# Designing a minibinder against a DUF7344 protein

The target is a DUF7344 domain-containing protein from Halomicroarcula marina. Its binding site combines helical surface with loop residues from near both ends of the sequence shown.

Target: MSHDAAEETVAERPKCVWDDQTLSLLASARRRTVVAVLAEAADTTHTLDSLAARVAEREAVDGGEDVPTHRVTADLHHVHLPKLDAAGVLEYDSDQRTVVARETARLESLLDVF

Starting binder: PSREEIASELKRRLKDVFKSFVKVLDKKERKEEEGESEEVIELLSAILRSIFRDFNSIWLEYEEVSN

Computed backbone of the complex, before any changes:
């Protein structure tokens, strides 16, 4: 049995708290807003529509352009929630249009830096 | 320096590094849309990997000091 672990696992790999996928996820201001809204919420389960309304409201307060909520809804549904789901930050059921927060507490420390 | 002073400086560095990461990422995405050469795209990707390594290194120091 050959000892080939060195090619598949790097024994001296440095500690890496964040991966580049996570940093790339948070490069989008809208995805940061989604995570912040979910982390601040008392409930872990949300509808797409309720989440989009809160994101739109927060973006307007933060000096963003006044974007209609239906545009935010479409953007979250097609782009941002699927990316956040694939990364394990939340669970998005596109058929039921429900969002369940998962790793939002872990990302709060990153958001606090920004 | 106190732990609080070290943590504050590390947090400042993290913000600066992240801003650089976002700036380079935005540039890479724009160049991809413009059909820029693969060589330029690969250079930007290498820069992003370098910034990412810096961010994680500083983050580990920040966590150690903050705990």
């Amino acid at each position: 049995m050959s000892h080939d672990a060195a090619e598949e696992t790097v024994a001296e790999r440095p500690k890496c708290v964040w991966d580049d996928q996570t940093l790339s996820l948070l490069a989008s201001a809208r995805r940061r807003t989604v995570v912040a809204v979910l982390a601040e919420a008392a409930d872990t389960t949300h509808t797409l529509d309720s989440l989009a309304a809160r994101v739109a409201e927060r973006e307007a307060v933060d000096g963003g352009e006044d974007v209609p909520t239906h545009r935010v809804t479409a953007d979250l549904h097609h782009v941002h929630l699927p990316k956040l789901d694939a990364a394990g930050v939340l669970e998005y059921d596109s058929d039921q249009r429900t969002v369940v927060a998962r790793e939002t507490a872990r990302l709060e420390s990153l958001l606090d830096v920004f | 320096p106190s732990r609080e002073e070290i943590a504050s400086e590390l947090k400042r560095r993290l913000k600066d590094v992240f801003k650089s990461f976002v700036k380079v990422l935005d540039k890479k995405e724009r160049k991809e849309e413009e059909g820029e050469s693969e060589e330029v795209i690969e250079l930007l990707s290498a820069i992003l990997r370098s910034i990412f390594r810096d961010f994680n290194s500083i983050w580990l120091e920040y966590e150690e000091v903050s705990n």

The 67-residue binder meets the site with two helices. Each mutant is built on the template, the best design so far, and compared with it. All structures and binding changes here are computed, and none has been confirmed by measurement.

## Asparagine in place of Phe21

Phe21, on the binder's first helix, rests against target Leu23 and Ser24. The mutant will presumably bind far more weakly than the template. It has no reliable modelled position, perhaps because a small polar amide covers leucine poorly.

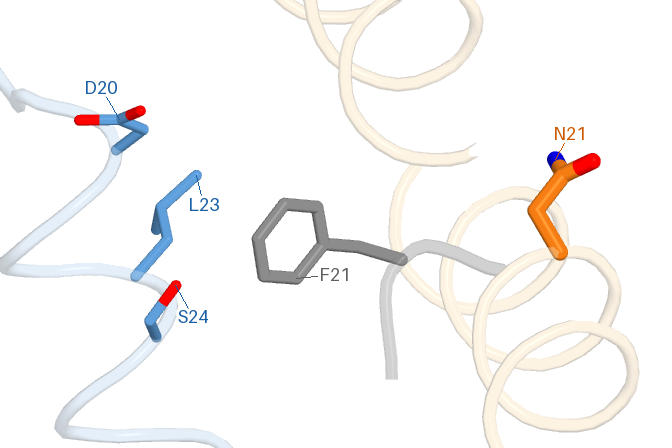
Asparagine at 21, overlaid on the template's pose near target Asp20, Leu23 and Ser24, with the old side chain gray, the new orange and target residues blue. Each close-up shows one of several predicted models, with close polar atoms joined by dashes; some don't hold up in repeat predictions, and the text doesn't count them.

## Methionine in place of Phe21

The same ring, touching target Leu23 and Ser24, gives way to a flexible hydrophobic chain. Predicted engagement intensifies, and this becomes the template. Met21 touches only Leu23, while binder Phe52 loses several target contacts and binder Leu25 reaches target Ala27. Methionine may preserve the hydrophobic cover while letting the helices settle differently.

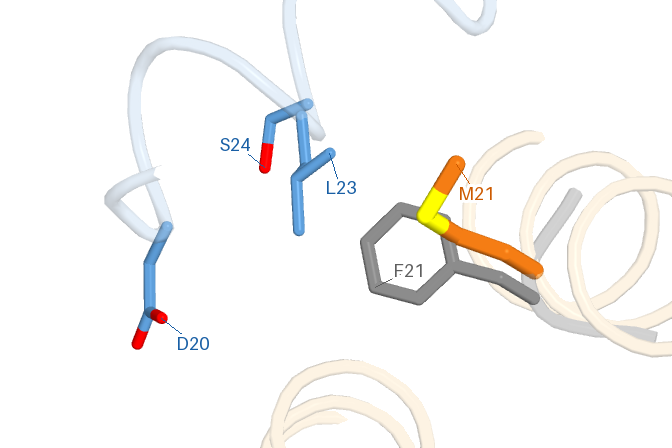
Methionine at 21 beside target Asp20, Leu23 and Ser24.

## Leucine in place of Phe18, aspartate in place of Asn56

Phe18, on the first helix, contacts target Leu26, Arg32 and Phe114. Asn56, on the second, touches target Val17 and Trp18 and hydrogen-bonds to the latter's backbone. The pair leaves a much weaker predicted binder, with no dependable placement. Leucine offers less surface and aspartate lacks the amide's hydrogen-bond donor, so either could be responsible.

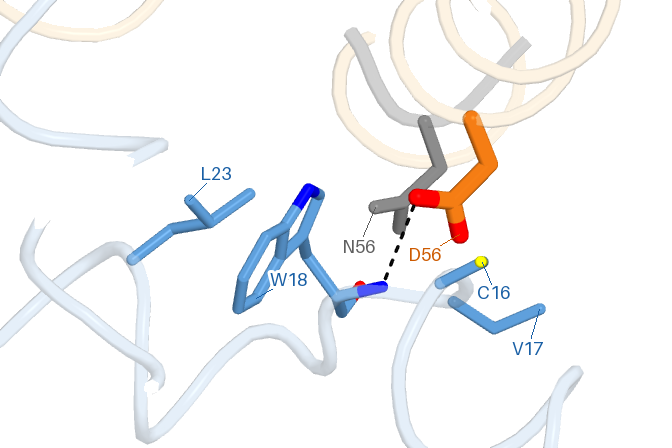
Aspartate at 56 near target Cys16, Val17, Trp18 and Leu23.

## Alanine in place of Phe52, serine in place of Asn56

Phe52, on the second helix, lies against target Asp20 and Leu23, a turn from Asn56 and its bond to the target Trp18 backbone. This mutant is expected to bind more strongly, and both mutations carry forward.

Ala52 meets target Asp19 and Asp20, while Ser56 touches Cys16 and keeps the backbone bond. Binder Lys11 gains a hydrogen bond to the target Asp112 backbone, and binder Arg49 reaches target Asp20. Smaller side chains may let the helix nestle against the loop, though neither mutation can be credited alone.

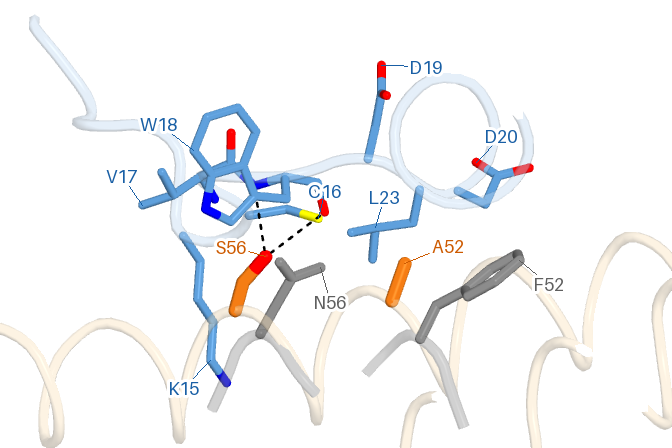
Alanine at 52 and serine at 56 beside target Lys15 through Asp20 and Leu23.

## Tyrosine in place of Arg49

Arg49, on the second helix, leans on target Asp20. Modelled engagement falls sharply, and the binder's position becomes uncertain. Tyrosine probably suits this acidic spot less well than a flexible, positively charged chain.

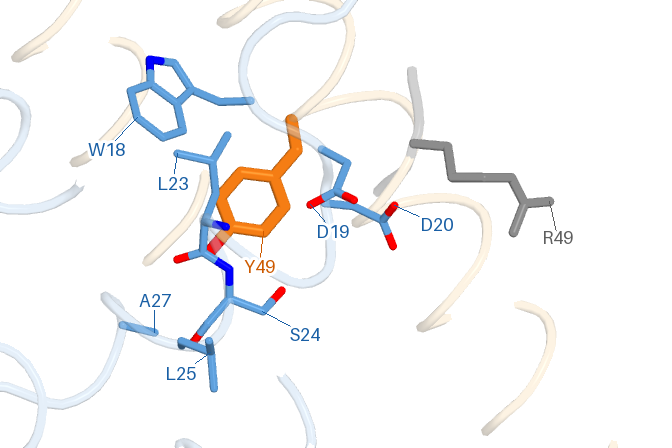
Tyrosine at 49, overlaid on the template's pose near target Asp19, Asp20, Leu23 and Ser24.

## Methionine in place of Phe55, phenylalanine in place of Leu60

On the second helix, Phe55 contacts target Trp18, Leu23 and Leu110, and Leu60 contacts Val17. The pair makes the binder far weaker in prediction, without a convincing docked arrangement. Losing one ring could loosen a hydrophobic cluster, or adding the other could crowd the target's loop.

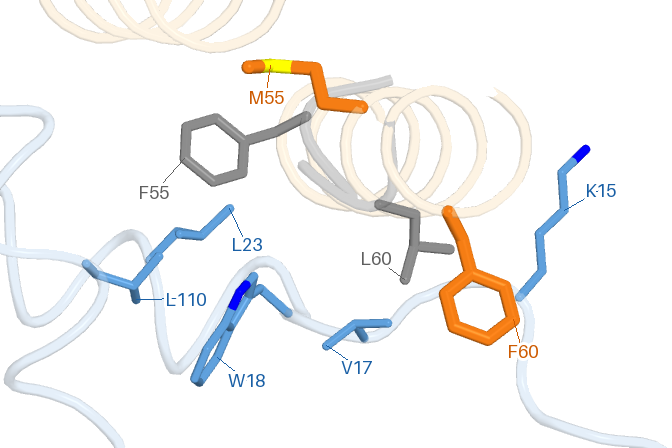
Methionine at 55 and phenylalanine at 60, overlaid on the template's pose near target Val17, Trp18, Leu23 and Leu110.

## Valine in place of Ala52

Ala52 sits against target Asp19 and Asp20. The valine mutant will presumably bind much more weakly, and it cannot be placed reliably. Size alone is an incomplete explanation, since earlier templates held phenylalanine here. Valine's branching close to the backbone may fit badly or unsettle the helix.

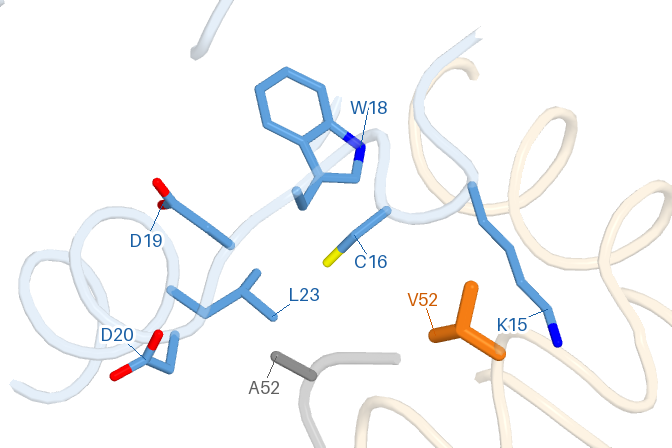
Valine at 52, overlaid on the template's pose near target Trp18, Asp19 and Asp20.

## Threonine in place of Lys11, methionine in place of Ser56

Lys11, on the first helix, touches target Val113 and bonds to the Asp112 backbone. Ser56 touches target Cys16 and bonds to the Trp18 backbone. Computed engagement drops steeply, leaving no trustworthy complex. Threonine is short and methionine bulky and nonpolar, so either hydrogen bond could be the casualty.

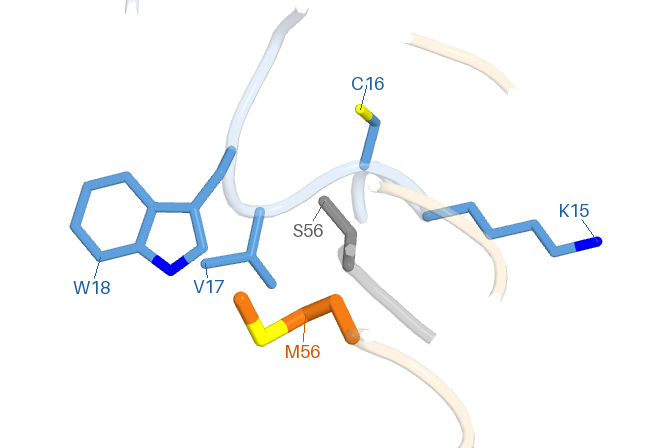
Methionine at 56, overlaid on the template's pose near target Lys15, Cys16, Val17 and Trp18.

## Leucine in place of Phe55

This time Phe55, with its contacts to target Trp18, Leu23 and Leu110, changes alone. Leucine leaves a far weaker predicted binder with no settled position. Together with the methionine-containing mutant, this suggests that the cluster needs a broad aromatic ring beyond simple hydrophobicity.

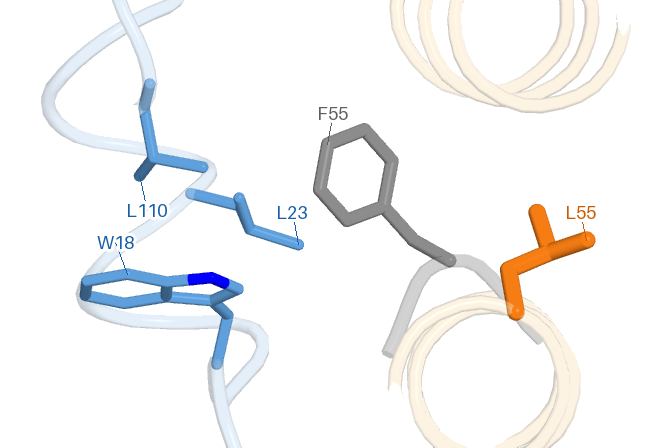
Leucine at 55, overlaid on the template's pose near target Trp18, Leu23 and Leu110.

## Lysines in place of Val22 and Leu48

Val22, on the first helix, touches target Ala27, while Leu48, on the second, only grazes Asp20. Binding is expected to be much weaker. Lys48 hydrogen-bonds to target Ser24, but Lys22 makes no lasting contact and binder Lys11 loses its backbone bond. One new polar contact apparently cannot offset these losses, although the two mutations' effects are not separable.

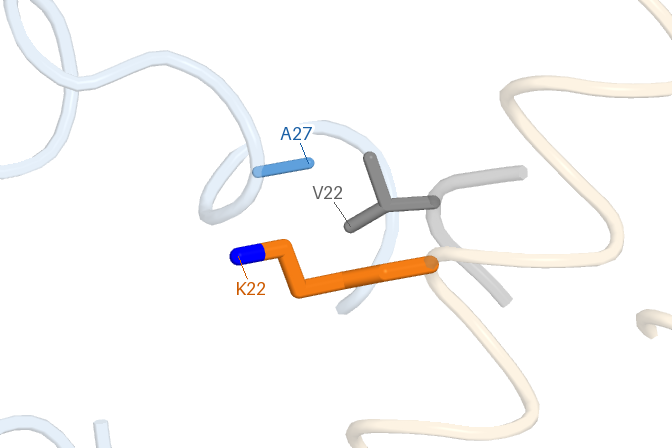
Lysine at 22 beside target Ala27.

## Asparagine in place of Lys11

Lys11 lies along target Val113 and bonds to the Asp112 backbone. Predicted engagement wanes dramatically, and the docking is unresolved. Asparagine, like threonine, is probably too short to supply both lysine's hydrocarbon stem and its far-reaching donor.

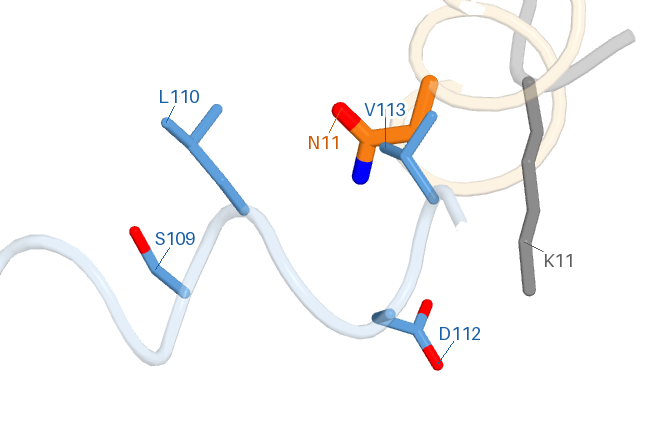
Asparagine at 11, overlaid on the template's pose near target Ser109, Leu110, Asp112 and Val113.

## Phenylalanine in place of Met21

Met21 touches only target Leu23, and this mutation restores the original ring. It yields a stronger predicted binder and becomes the template. Phe21 spans target Asp20, Leu23 and Ser24, though binder Phe18 loses contact with target Leu26.

The earlier preference for methionine has reversed, with positions 52 and 56 changed in between. Plausibly, Phe21 and Phe52 crowded each other around target Leu23, and Ala52 now leaves room.

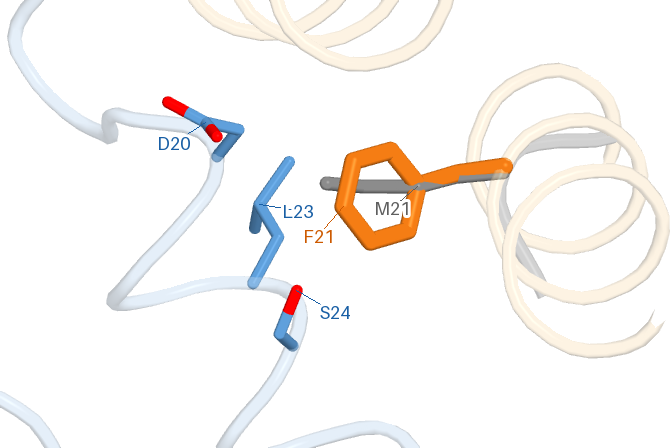
Phenylalanine at 21 beside target Asp20, Leu23 and Ser24.

## Histidine in place of Phe21, serine in place of Arg53

Phe21 covers target Asp20, Leu23 and Ser24, while Arg53, on the second helix, just brushes Cys16. The mutant will presumably bind far more weakly, and its placement is unreliable. Histidine's polarity may be the trouble, echoing asparagine at 21, but Ser53 could also contribute.

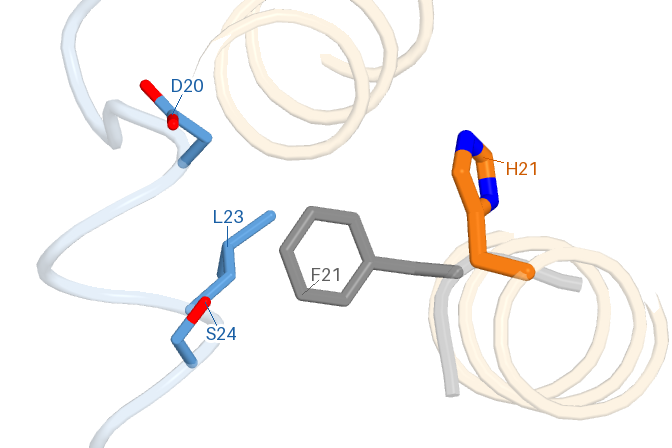
Histidine at 21, overlaid on the template's pose near target Asp20, Leu23 and Ser24.

## Arginine in place of Asp26

Asp26, on the first helix, has no persistent contact with the target. Modelled engagement collapses, with no credible bound arrangement. Contacts do not explain this, though reversing the charge might disturb the binder's own fold.

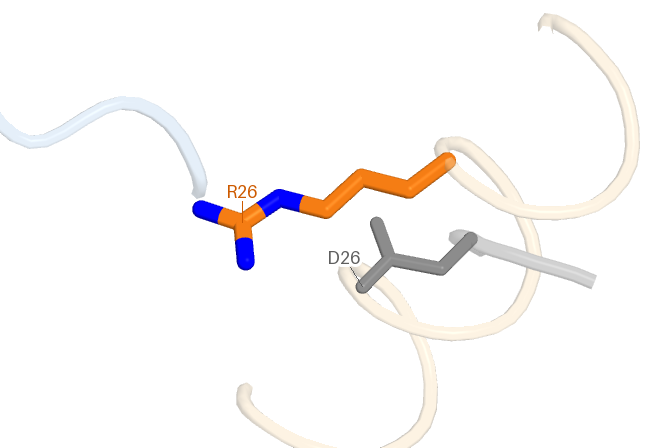
Arginine at 26, overlaid on the template's pose, with no target residue close enough to draw.

## Aspartate in place of Ser50

Ser50, on the second helix, makes no regular contact with the target. Aspartate leaves about as good a predicted binder, and the template stays. Asp50 also remains clear of the target, which probably explains the tolerance.

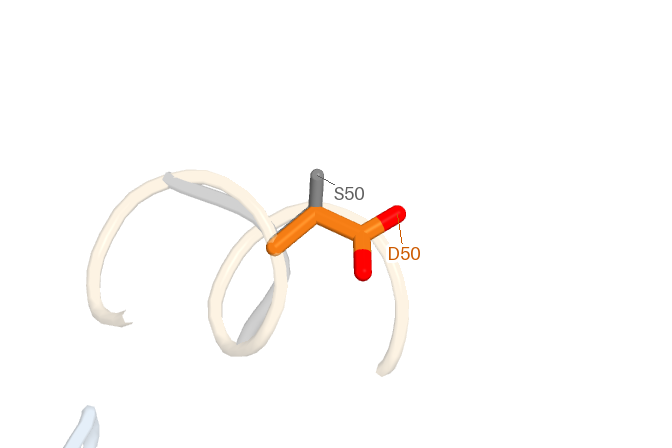
Aspartate at 50, with no target residue close enough to draw.

## Threonine in place of Asp54

Asp54, also on the second helix, forms no stable target contact. The mutant is expected to bind much more weakly and has no well-defined position. The interface offers no explanation, although threonine is generally a poor helix former.

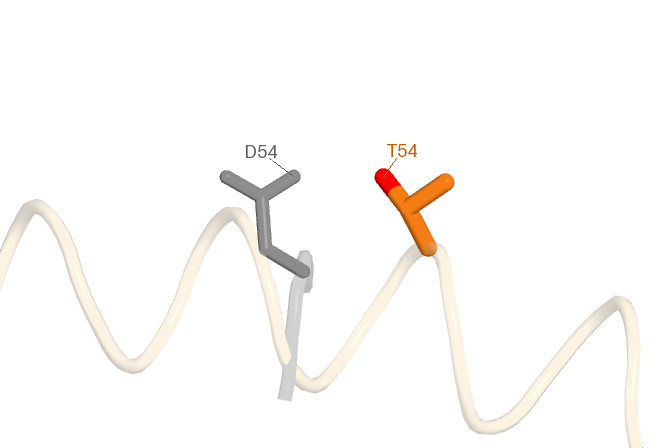
Threonine at 54, overlaid on the template's pose, with no target residue close enough to draw.

## The best design

The best design is the template with Phe21 restored, differing from the start only by Ala52 and Ser56. It is predicted to bind far better than the starting binder, with a confidently modelled interface.

Final binder: PSREEIASELKRRLKDVFKSFVKVLDKKERKEEEGESEEVIELLSAILRSIARDFSSIWLEYEEVSN

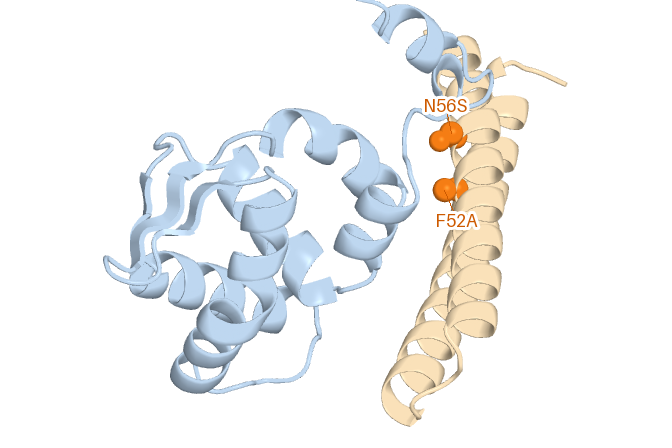
The final complex, with the target pale blue, the binder pale orange and side chains that differ from the start as orange spheres.

## What this target wants

The predictions favor a hydrophobic center, with binder Phe55 against target Trp18, Leu23 and Leu110. Binder position 21 should be large and nonpolar over target Leu23, preferably phenylalanine once Ala52 and Ser56 are present. Binder Phe18, Val22, Trp59 and Leu60 extend this surface, though none is tested alone.

Along the target's Cys16 to Asp20 stretch, the favored pairing is small: alanine at binder position 52 and serine at 56, which hydrogen-bonds to the target backbone. Long basic side chains suit the edges, with binder Lys11 reaching target Asp112 and Val113, and binder Arg49 beside target Asp20.

The predictions argue against polar residues at binder position 21, leucine at 55, valine at 52, tyrosine at 49 and shorter side chains at 11. Positions away from the target also need care: aspartate is tolerated at 50, but arginine at 26 and threonine at 54 both carry large predicted costs.